Biochemist: The target is a DUF2381 family protein from Myxococcus, possibly just one domain of it.

Target sequence: MYIAGALDVRGLVTRPLGPIVAPATPVLSTSTSAYAHRTSSRVAVVLQLASAGGHSPWTPREATLITATGRHVRKLLVWQSRPLESKDTDVMLVLEIEATPKELRGRYILELREDTTSPPLHLGPVSFPEL

Starting binder, a 94-residue minibinder: GSFPLDLDANDKGSSKDFWLVSLHAQAMDLIRKLEARKAAGEEPSDDDEAEYRLILRNFEEFREYAREHAPPDELRPFMRFLDALEARLIAARQ

A model of the two together, with the target as the first chain:
Amino acid sequence: MYIAGALDVRGLVTRPLGPIVAPATPVLSTSTSAYAHRTSSRVAVVLQLASAGGHSPWTPREATLITATGRHVRKLLVWQSRPLESKDTDVMLVLEIEATPKELRGRYILELREDTTSPPLHLGPVSFPEL
Amino acid sequence: GSFPLDLDANDKGSSKDFWLVSLHAQAMDLIRKLEARKAAGEEPSDDDEAEYRLILRNFEEFREYAREHAPPDELRPFMRFLDALEARLIAARQ
């Protein structure tokens, strides 16, 4: 019935991420916010996308965690609630992947692409809470 | 199974579960901020009001998604969870 306290008992840790969109990033405004999550078998970043305006409907098809030097670490499963349109402030983007508690314990840059020909967006830093 | 969420499930269902978990976290963070402002004798800020409206829109968006996609035996528990959370958020704002 009521489950707010049960989330911690189920082996889930959640924390807000700080600002993840730098000023002048295309497509996304600095009002974009995110939470990071970890369970015993998965990690996730959930973003609430806010548009900076002036773009076509936007849906990333590929999401990758990369190091500060640009080395690809892990490709994430991508799910977005609907394409981001220029007036939207609340489109949900869920990025997730299987991970043991010992994996993905660093600080990462999140790289998002609509397709292989589009310039990527880089967001971050991203780190996942520990259980 | 896990109610209402199965966050260790593979691929196909876990995205909506993480969406709901994030909505819960956002609402609880705002509830805490609003309760702290009341204890300090302060009014909600303009940013708090904007966030409040955004969360309510996301609750409705998730409800619409759940009505269309949730298995029948999960739908009522999802709705009850969101209704209780929304009521708490509304109370914190007043």
């Amino acid at each position: 019935m009521y489950i707010a306290g049960a989330l911690d008992v189920r082996g889930l840790v959640t924390r807000p991420l700080g600002p993840i969109v730098a000023p002048a990033t295309p497509v996304l405004s600095t009002s974009t916010s995110a939470y990071a999550h970890r369970t015993s078998s998965r990690v996730a970043v959930v973003l609430q996308l806010a548009s900076a305006g002036g773009h076509s409907p936007w849906t990333p098809r590929e999401a990758t965690l990369i190091t500060a030097t640009g080395r690809h670490v892990r490709k994430l499963l991508v799910w977005q609630s609907r394409p981001l349109e220029s007036k939207d402030t609340d489109v949900m983007l869920v990025l997730e992947i299987e991970a043991t508690p010992k994996e993905l314990r660093g600080r990462y840059i999140l790289e998002l692409r609509e397709d292989t020909t589009s310039p990527p967006l880089h967001l971050g830093p991203v780190s996942f809470p520990e259980l | 199974g896990s109610f209402p969420l199965d966050l260790d499930a593979n691929d196909k269902g876990s995205s909506k579960d993480f969406w709901l978990v994030s909505l819960h976290a956002q609402a609880m963070d705002l509830i805490r901020k609003l309760e702290a402002r009341k204890a300090a004798g302060e009014e909600p800020s303009d940013d708090d009001e904007a966030e409040y409206r955004l969360i309510l829109r996301n609750f409705e968006e998730f409800r619409e998604y759940a009505r269309e996609h949730a298995p029948p035996d999960e739908l009522r528990p999802f709705m009850r969870f969101l209704d209780a959370l929304e009521a708490r958020l509304i109370a914190a704002r007043q």

Where does the binder sit?

Structural biologist: Its first two helices lie across target strands carrying Y35, H37, V46, W79, V94 and E96, while its N-terminal loop meets a target loop around L7. All the structures here, like every gain, loss or tie in binding, are computed rather than measured.

Biochemist: How does the P4N variant bind compared with the starting design?

Structural biologist: It is predicted to bind more tightly, and becomes the parent sequence. The loop proline had no steady target contact, and asparagine only grazes target D8. Nearby, though, binder F3 gains backbone hydrogen bonds to target A6 and D8. Removing proline's constraint may let the loop settle.

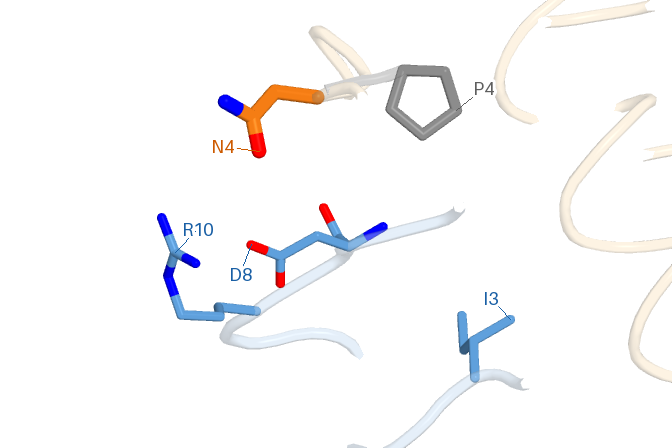
P4N near target I3, D8 and R10, with the old side chain gray, the new one orange and target residues blue. Only one of the repeated predictions is pictured each time, with dashes for its possible hydrogen bonds; some don't hold up in repeat predictions, and the text doesn't count them.

Biochemist: What's the verdict on F18L?

Structural biologist: Unfavourable, with much weaker predicted binding. In helix 1, F18 rests against target H37, A44 and E96. Leucine picks up V94 but loses H37, and probably fills this patch less well than a broad ring.

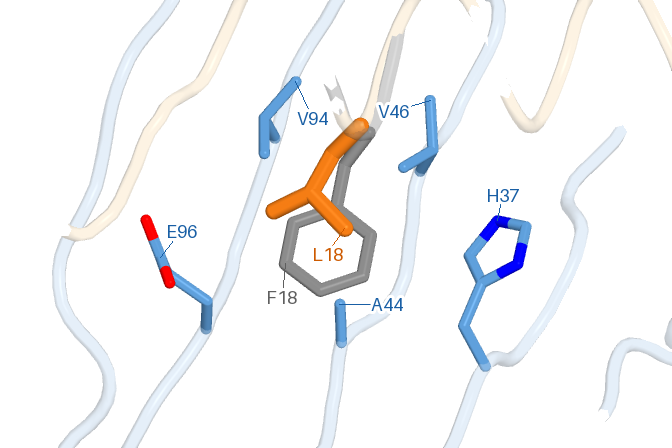
F18L among target H37, A44, V94 and E96.

Biochemist: Suppose S14R/F18L/F81Q were present. Would this be a poorer binder?

Structural biologist: Yes, far poorer in the prediction, with no reliable pose. In the parent, S14 hydrogen-bonds to target E96, and F81 in helix 3 touches target L7. F18L is already costly alone, so this says little about the other replacements.

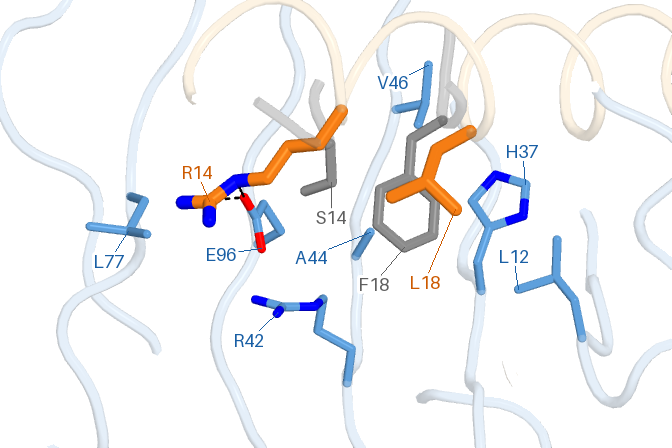
S14R and F18L near target H37, R42, A44 and E96.

Biochemist: Will the target be bound less tightly after S22N/A25G/L54N?

Structural biologist: Yes, much less tightly, as modelled, and the binder cannot be placed confidently. The parent's S22 hydrogen-bonds to target H37 and touches V46, A25 meets target Y35, and L54 meets target Q48. Glycine may also loosen helix 1, but the three effects are inseparable.

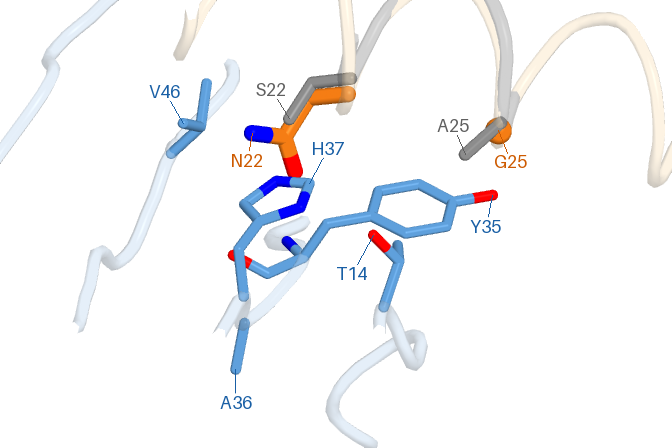
S22N and A25G, overlaid on the earlier pose, near target Y35, H37 and V46.

Biochemist: Hypothetically, would D11N/S22L/A25D make binding worse or better?

Structural biologist: Far worse by prediction, again without a dependable pose. D11 has no steady contact. Leucine cannot make S22's hydrogen bond, and aspartate would bring charge against target Y35. Either might be responsible.

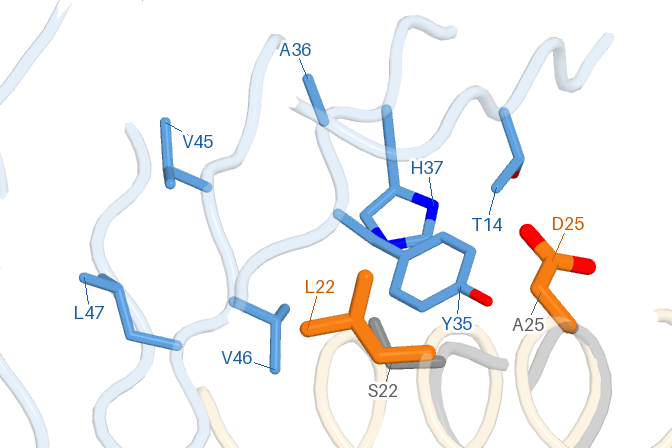
S22L and A25D, overlaid on the earlier pose, near target Y35, H37 and V46.

Biochemist: How does E74V compare with the parent sequence?

Structural biologist: It is predicted to bind far more weakly, with no trustworthy pose. E74, in helix 3, makes no steady target contact, so the interface offers no explanation.

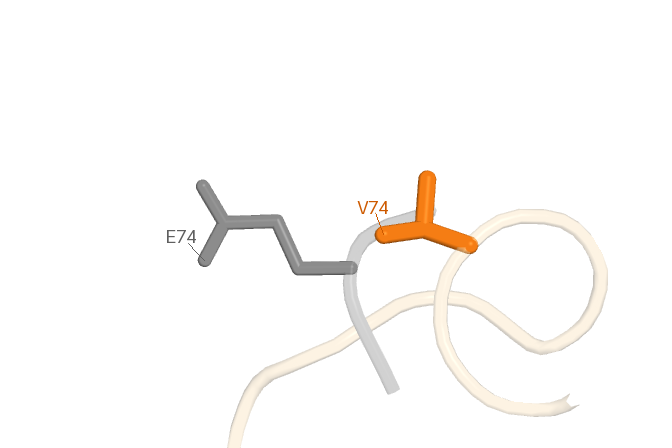
E74V, overlaid on the earlier pose, with no target residue close enough to show.

Biochemist: What's the verdict on N58Y?

Structural biologist: Strongly unfavourable for computed binding. N58, in helix 2, hydrogen-bonds to target Q48. Tyrosine instead reaches target M92 and the D90 backbone, but the pose shifts, costing L54 its contact with target Q48 and E61 its salt bridge to target R82. The ring may be too bulky here.

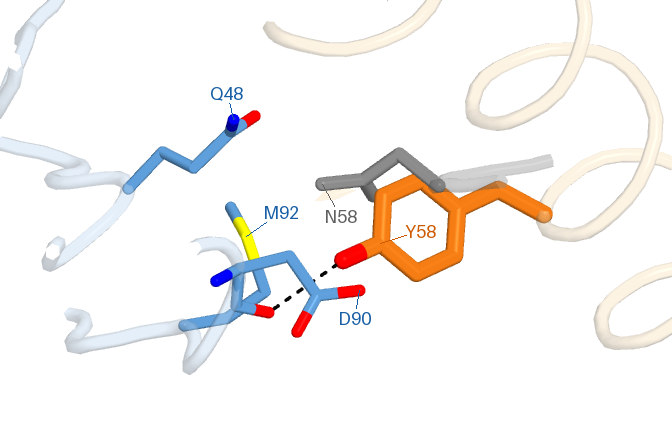
N58Y beside target Q48, D90 and M92.

Biochemist: Suppose we had D11E/F18L. Would it be a poorer binder?

Structural biologist: Yes, it is expected to be poorer. E11 only brushes target R42, E96 and E98. L18 keeps target H37 this time, which suggests that simply reaching that residue is no substitute for the aromatic ring.

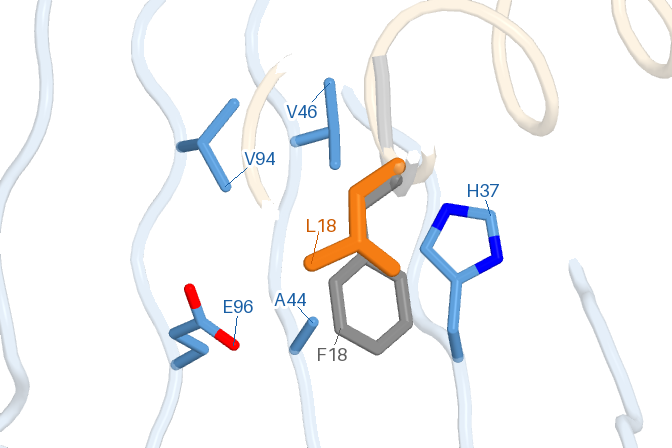
F18L in this variant, near target H37, A44, V94 and E96.

Biochemist: Will the target be held less tightly after D29F/E61F?

Structural biologist: Yes, far less tightly in the model. F29 lies against target P16 and Y35, and F61 against target D90. But D29's hydrogen bond to Y35 and E61's salt bridge to target R82 disappear, as do some N-terminal loop contacts. The added nonpolar surface apparently fails to compensate.

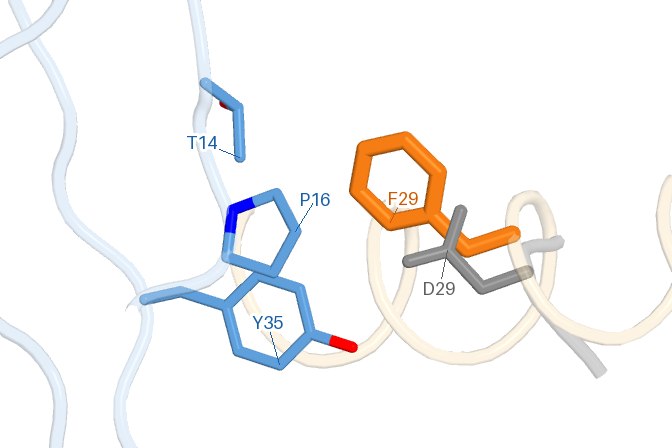
D29F near target T14, P16 and Y35.

Biochemist: Would D17K make binding worse or better?

Structural biologist: Neither, according to the prediction, so the parent stays. Neither side chain at this helix 1 position steadily touches the target. Binder N58 loses its bond to target Q48, and R88 its contact with target A4, at no evident cost.

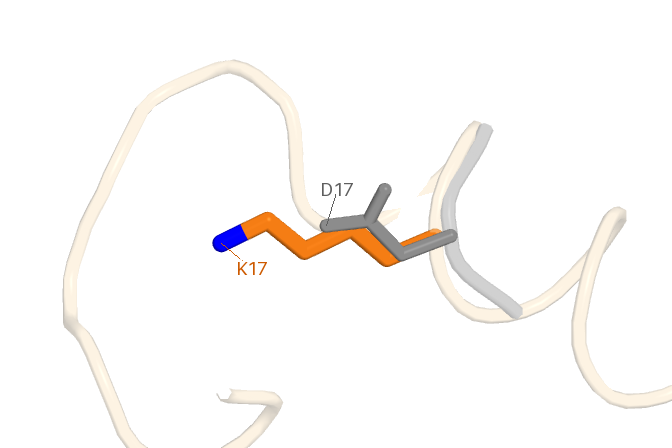
D17K, with no target residue close enough to show.

Biochemist: How does the S15T variant bind?

Structural biologist: Much more weakly than the parent, the model suggests. S15 nestles against target W79 and V94 and hydrogen-bonds to E96. Threonine keeps that packing but bonds to E96 through its backbone instead. Its extra methyl may crowd a tight spot.

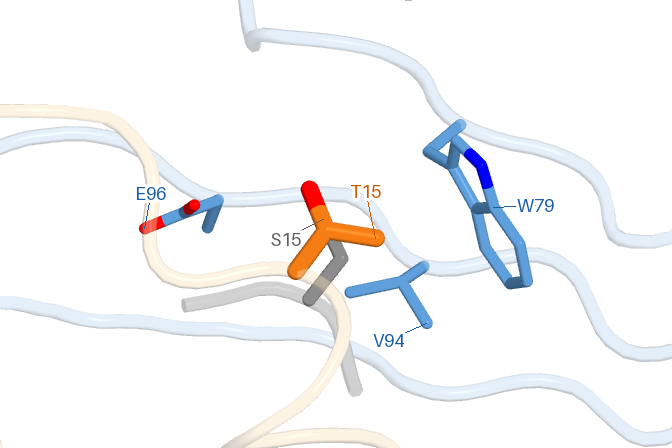
S15T against target W79, V94 and E96.

Biochemist: What's the verdict on N4F/V21F/F81M?

Structural biologist: Neutral. Predicted binding is about unchanged, and the parent stays. F4 finds no steady partner, F21 keeps target L12 while exchanging H37 for L7, and M81 moves from target L7 to I3. Some N-terminal loop contacts vanish while helix 1 gains others, so the effects may cancel.

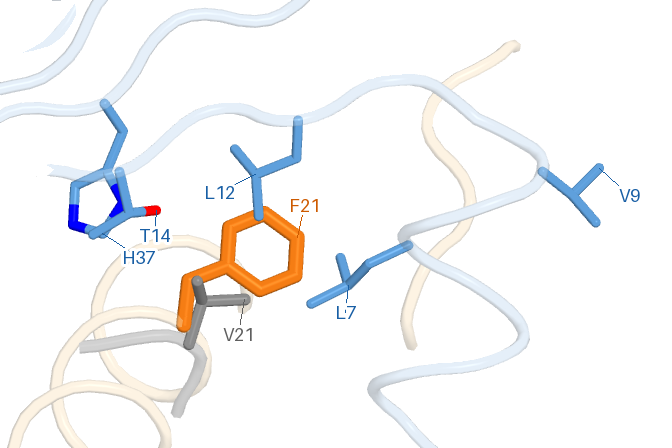
V21F near target L7, L12 and H37.

Biochemist: Suppose R57W were present. Would binding suffer?

Structural biologist: Yes, severely in the prediction, and no convincing pose remains. R57, in helix 2, forms a salt bridge with target D90. Tryptophan cannot supply that charge, and its bulk may also interfere.

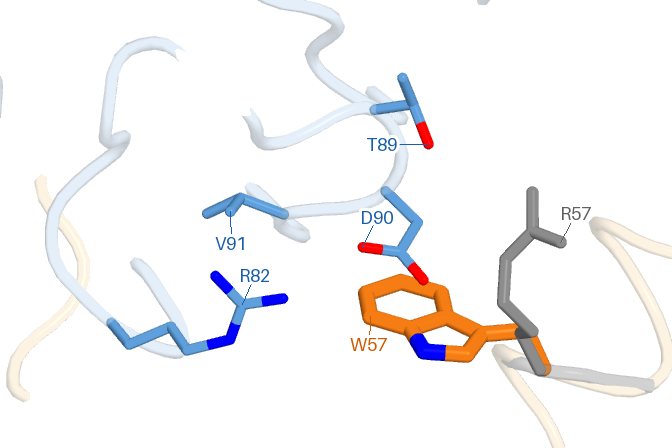
R57W, overlaid on the earlier pose, near target R82, T89 and D90.

Biochemist: Will the target be bound less tightly after S15A/D17K?

Structural biologist: No, more tightly by prediction, and both replacements enter the parent sequence. A15 keeps the packing against target W79 and V94 without the hydrogen bond to E96, and K17 still has no steady partner. Since D17K alone was neutral, alanine is the likelier cause. Alongside the threonine result, this suggests that small size matters more here than a hydroxyl.

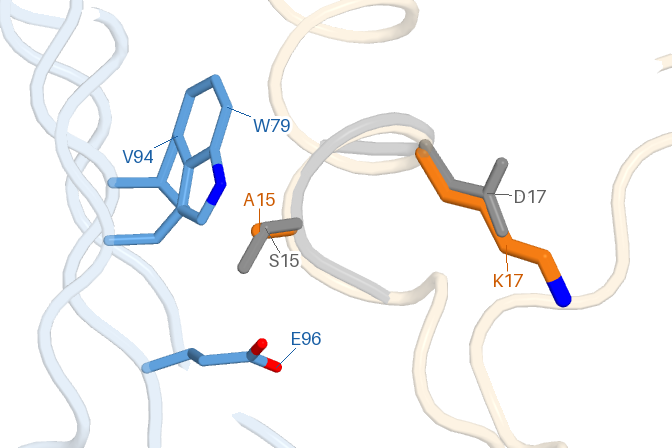
S15A and D17K, shown with target W79, V94 and E96.

Biochemist: Hypothetically, would D8P/L54S make binding worse or better?

Structural biologist: Worse, as computed. The binder's loop residue D8 hydrogen-bonds to target T39, S40 and S41, whereas proline merely skims R42. S54 makes hydrogen bonds to target Q48 and D90, where leucine only packed, but these seemingly don't offset the loop's losses.

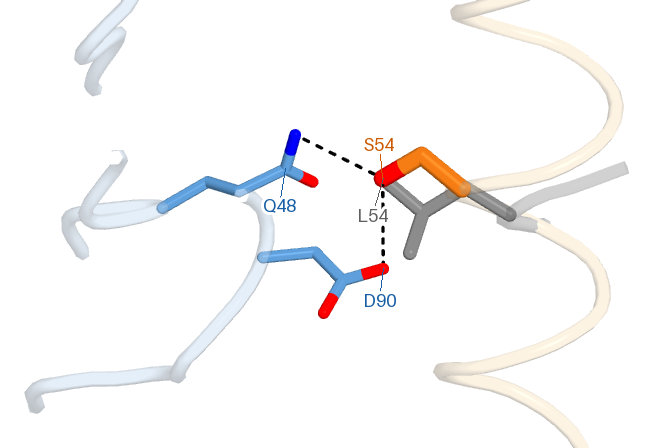
L54S beside target Q48 and D90.

Biochemist: How does L5Q/K16L compare with the parent sequence?

Structural biologist: Its predicted binding is far weaker. Binder L5 lies against target L7 and V9, with a backbone bond to target D8. Glutamine keeps none of this, and the pose shifts. L16 touches target W79 as lysine did, so the lost hydrophobic loop contact is the stronger suspect.

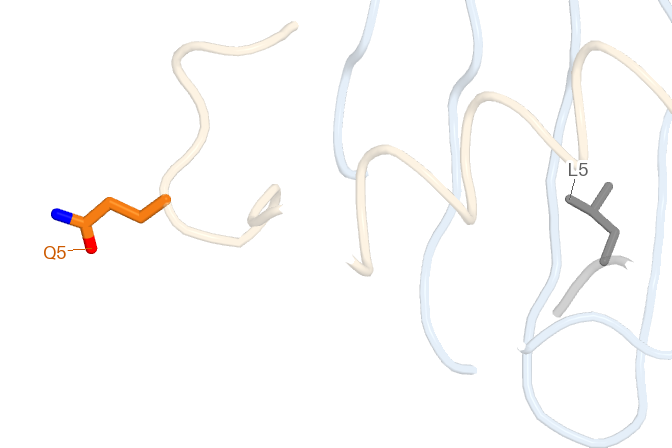
L5Q, with the old binder overlaid on the new pose and no target residue close enough to show.

Biochemist: What's the verdict on F3P/S14R/V21A?

Structural biologist: Favourable: predicted binding improves, and all three are carried forward. R14 replaces serine's hydrogen bond to target E96 with a salt bridge, and lies along target R42 despite their like charges. P3 gives up phenylalanine's contacts with the target loop, A21 only grazes target L12 and H37, and the pose shifts. The salt bridge is a plausible contributor, but no variant isolates it.

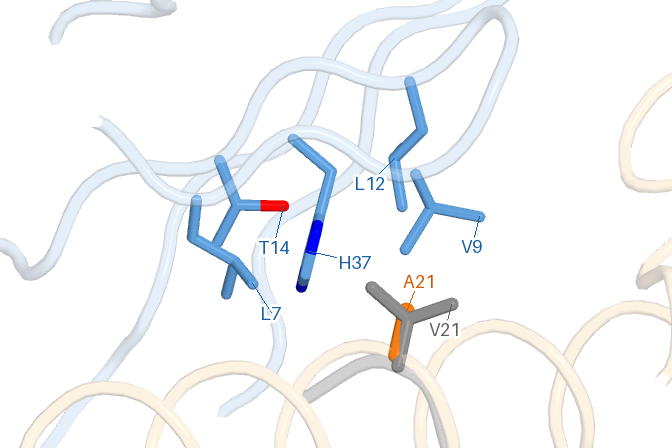
V21A near target L7, L12 and H37.

Biochemist: Suppose Q26N were present. Would this be a poorer binder?

Structural biologist: Yes, much poorer in the model. Q26, in helix 1, rests on target Y35, and the shorter asparagine hardly reaches it. The pose shifts, and binder L7 and D8 lose target T39. That extra methylene may help seat the helix.

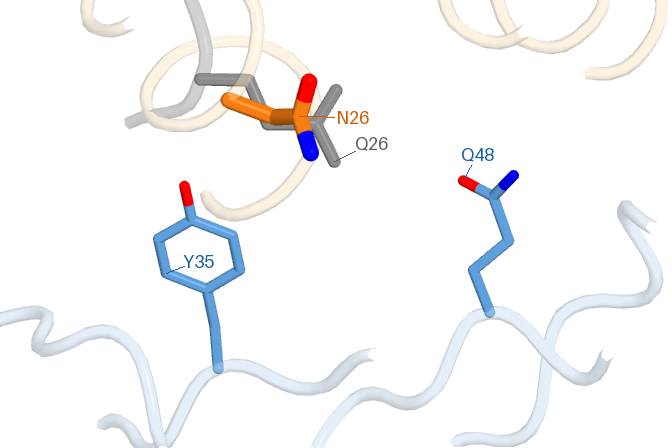
Q26N near target Y35 and Q48.

Biochemist: Will the target be bound less tightly after G13E?

Structural biologist: No, the prediction is tighter binding, so it joins the parent sequence. Neither residue steadily contacts the target, so the effect looks indirect; glutamate may stabilize helix 1 better than glycine. The pose shifts, with binder L7 and D8 leaving target T39, while P3 reaches target Q80 and P83, and N4 reaches target W79.

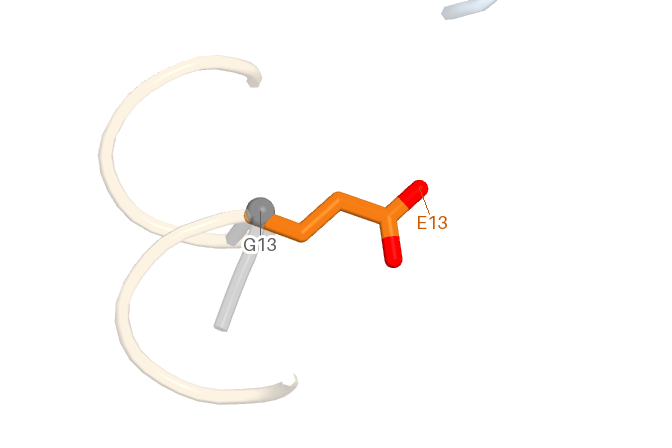
G13E, with no target residue close enough to show.

Biochemist: Which design is best overall?

Structural biologist: That last variant, which carries F3P/P4N/G13E/S14R/S15A/D17K/V21A. It has a confidently modelled interface and is predicted to bind far better than the start.

Final sequence: GSPNLDLDANDKERAKKFWLASLHAQAMDLIRKLEARKAAGEEPSDDDEAEYRLILRNFEEFREYAREHAPPDELRPFMRFLDALEARLIAARQ

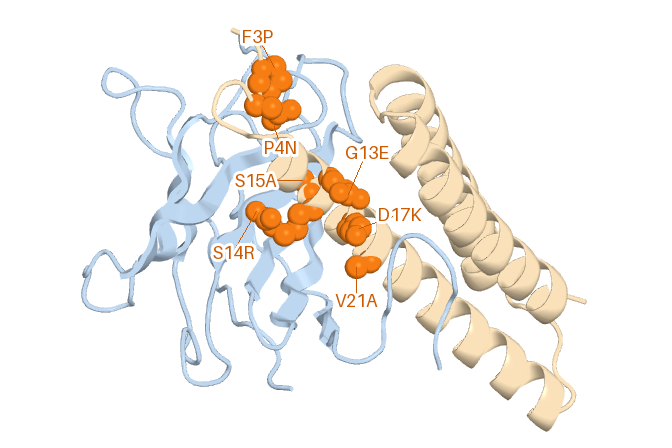
The final complex, with the target pale blue, the binder pale orange and side chains that differ from the start as orange spheres.

Biochemist: So what does this target want from a binder?

Structural biologist: The predictions favor a close fit between helix 1 and the target's strands. That means aromatic F18 over target H37, A44 and V94, small A15 against target W79 and V94, and Q26 long enough to reach target Y35. W19 also covers target W79 and M92, though it was never varied. Grouped replacements give weaker support for R14 opposite target E96, small polar S22 beside target H37, and A25 against target Y35.

On helix 2, they favor keeping R57 and a compact polar N58 near target Q48. The N-terminal loop can adopt different contacts, and positions without steady contacts, such as 13 and 74, can still matter. They argue against threonine at 15, leucine at 18, asparagine at 26, valine at 74, and trading the polar residues at 57, 58 or the 29 and 61 pair for bulky aromatics.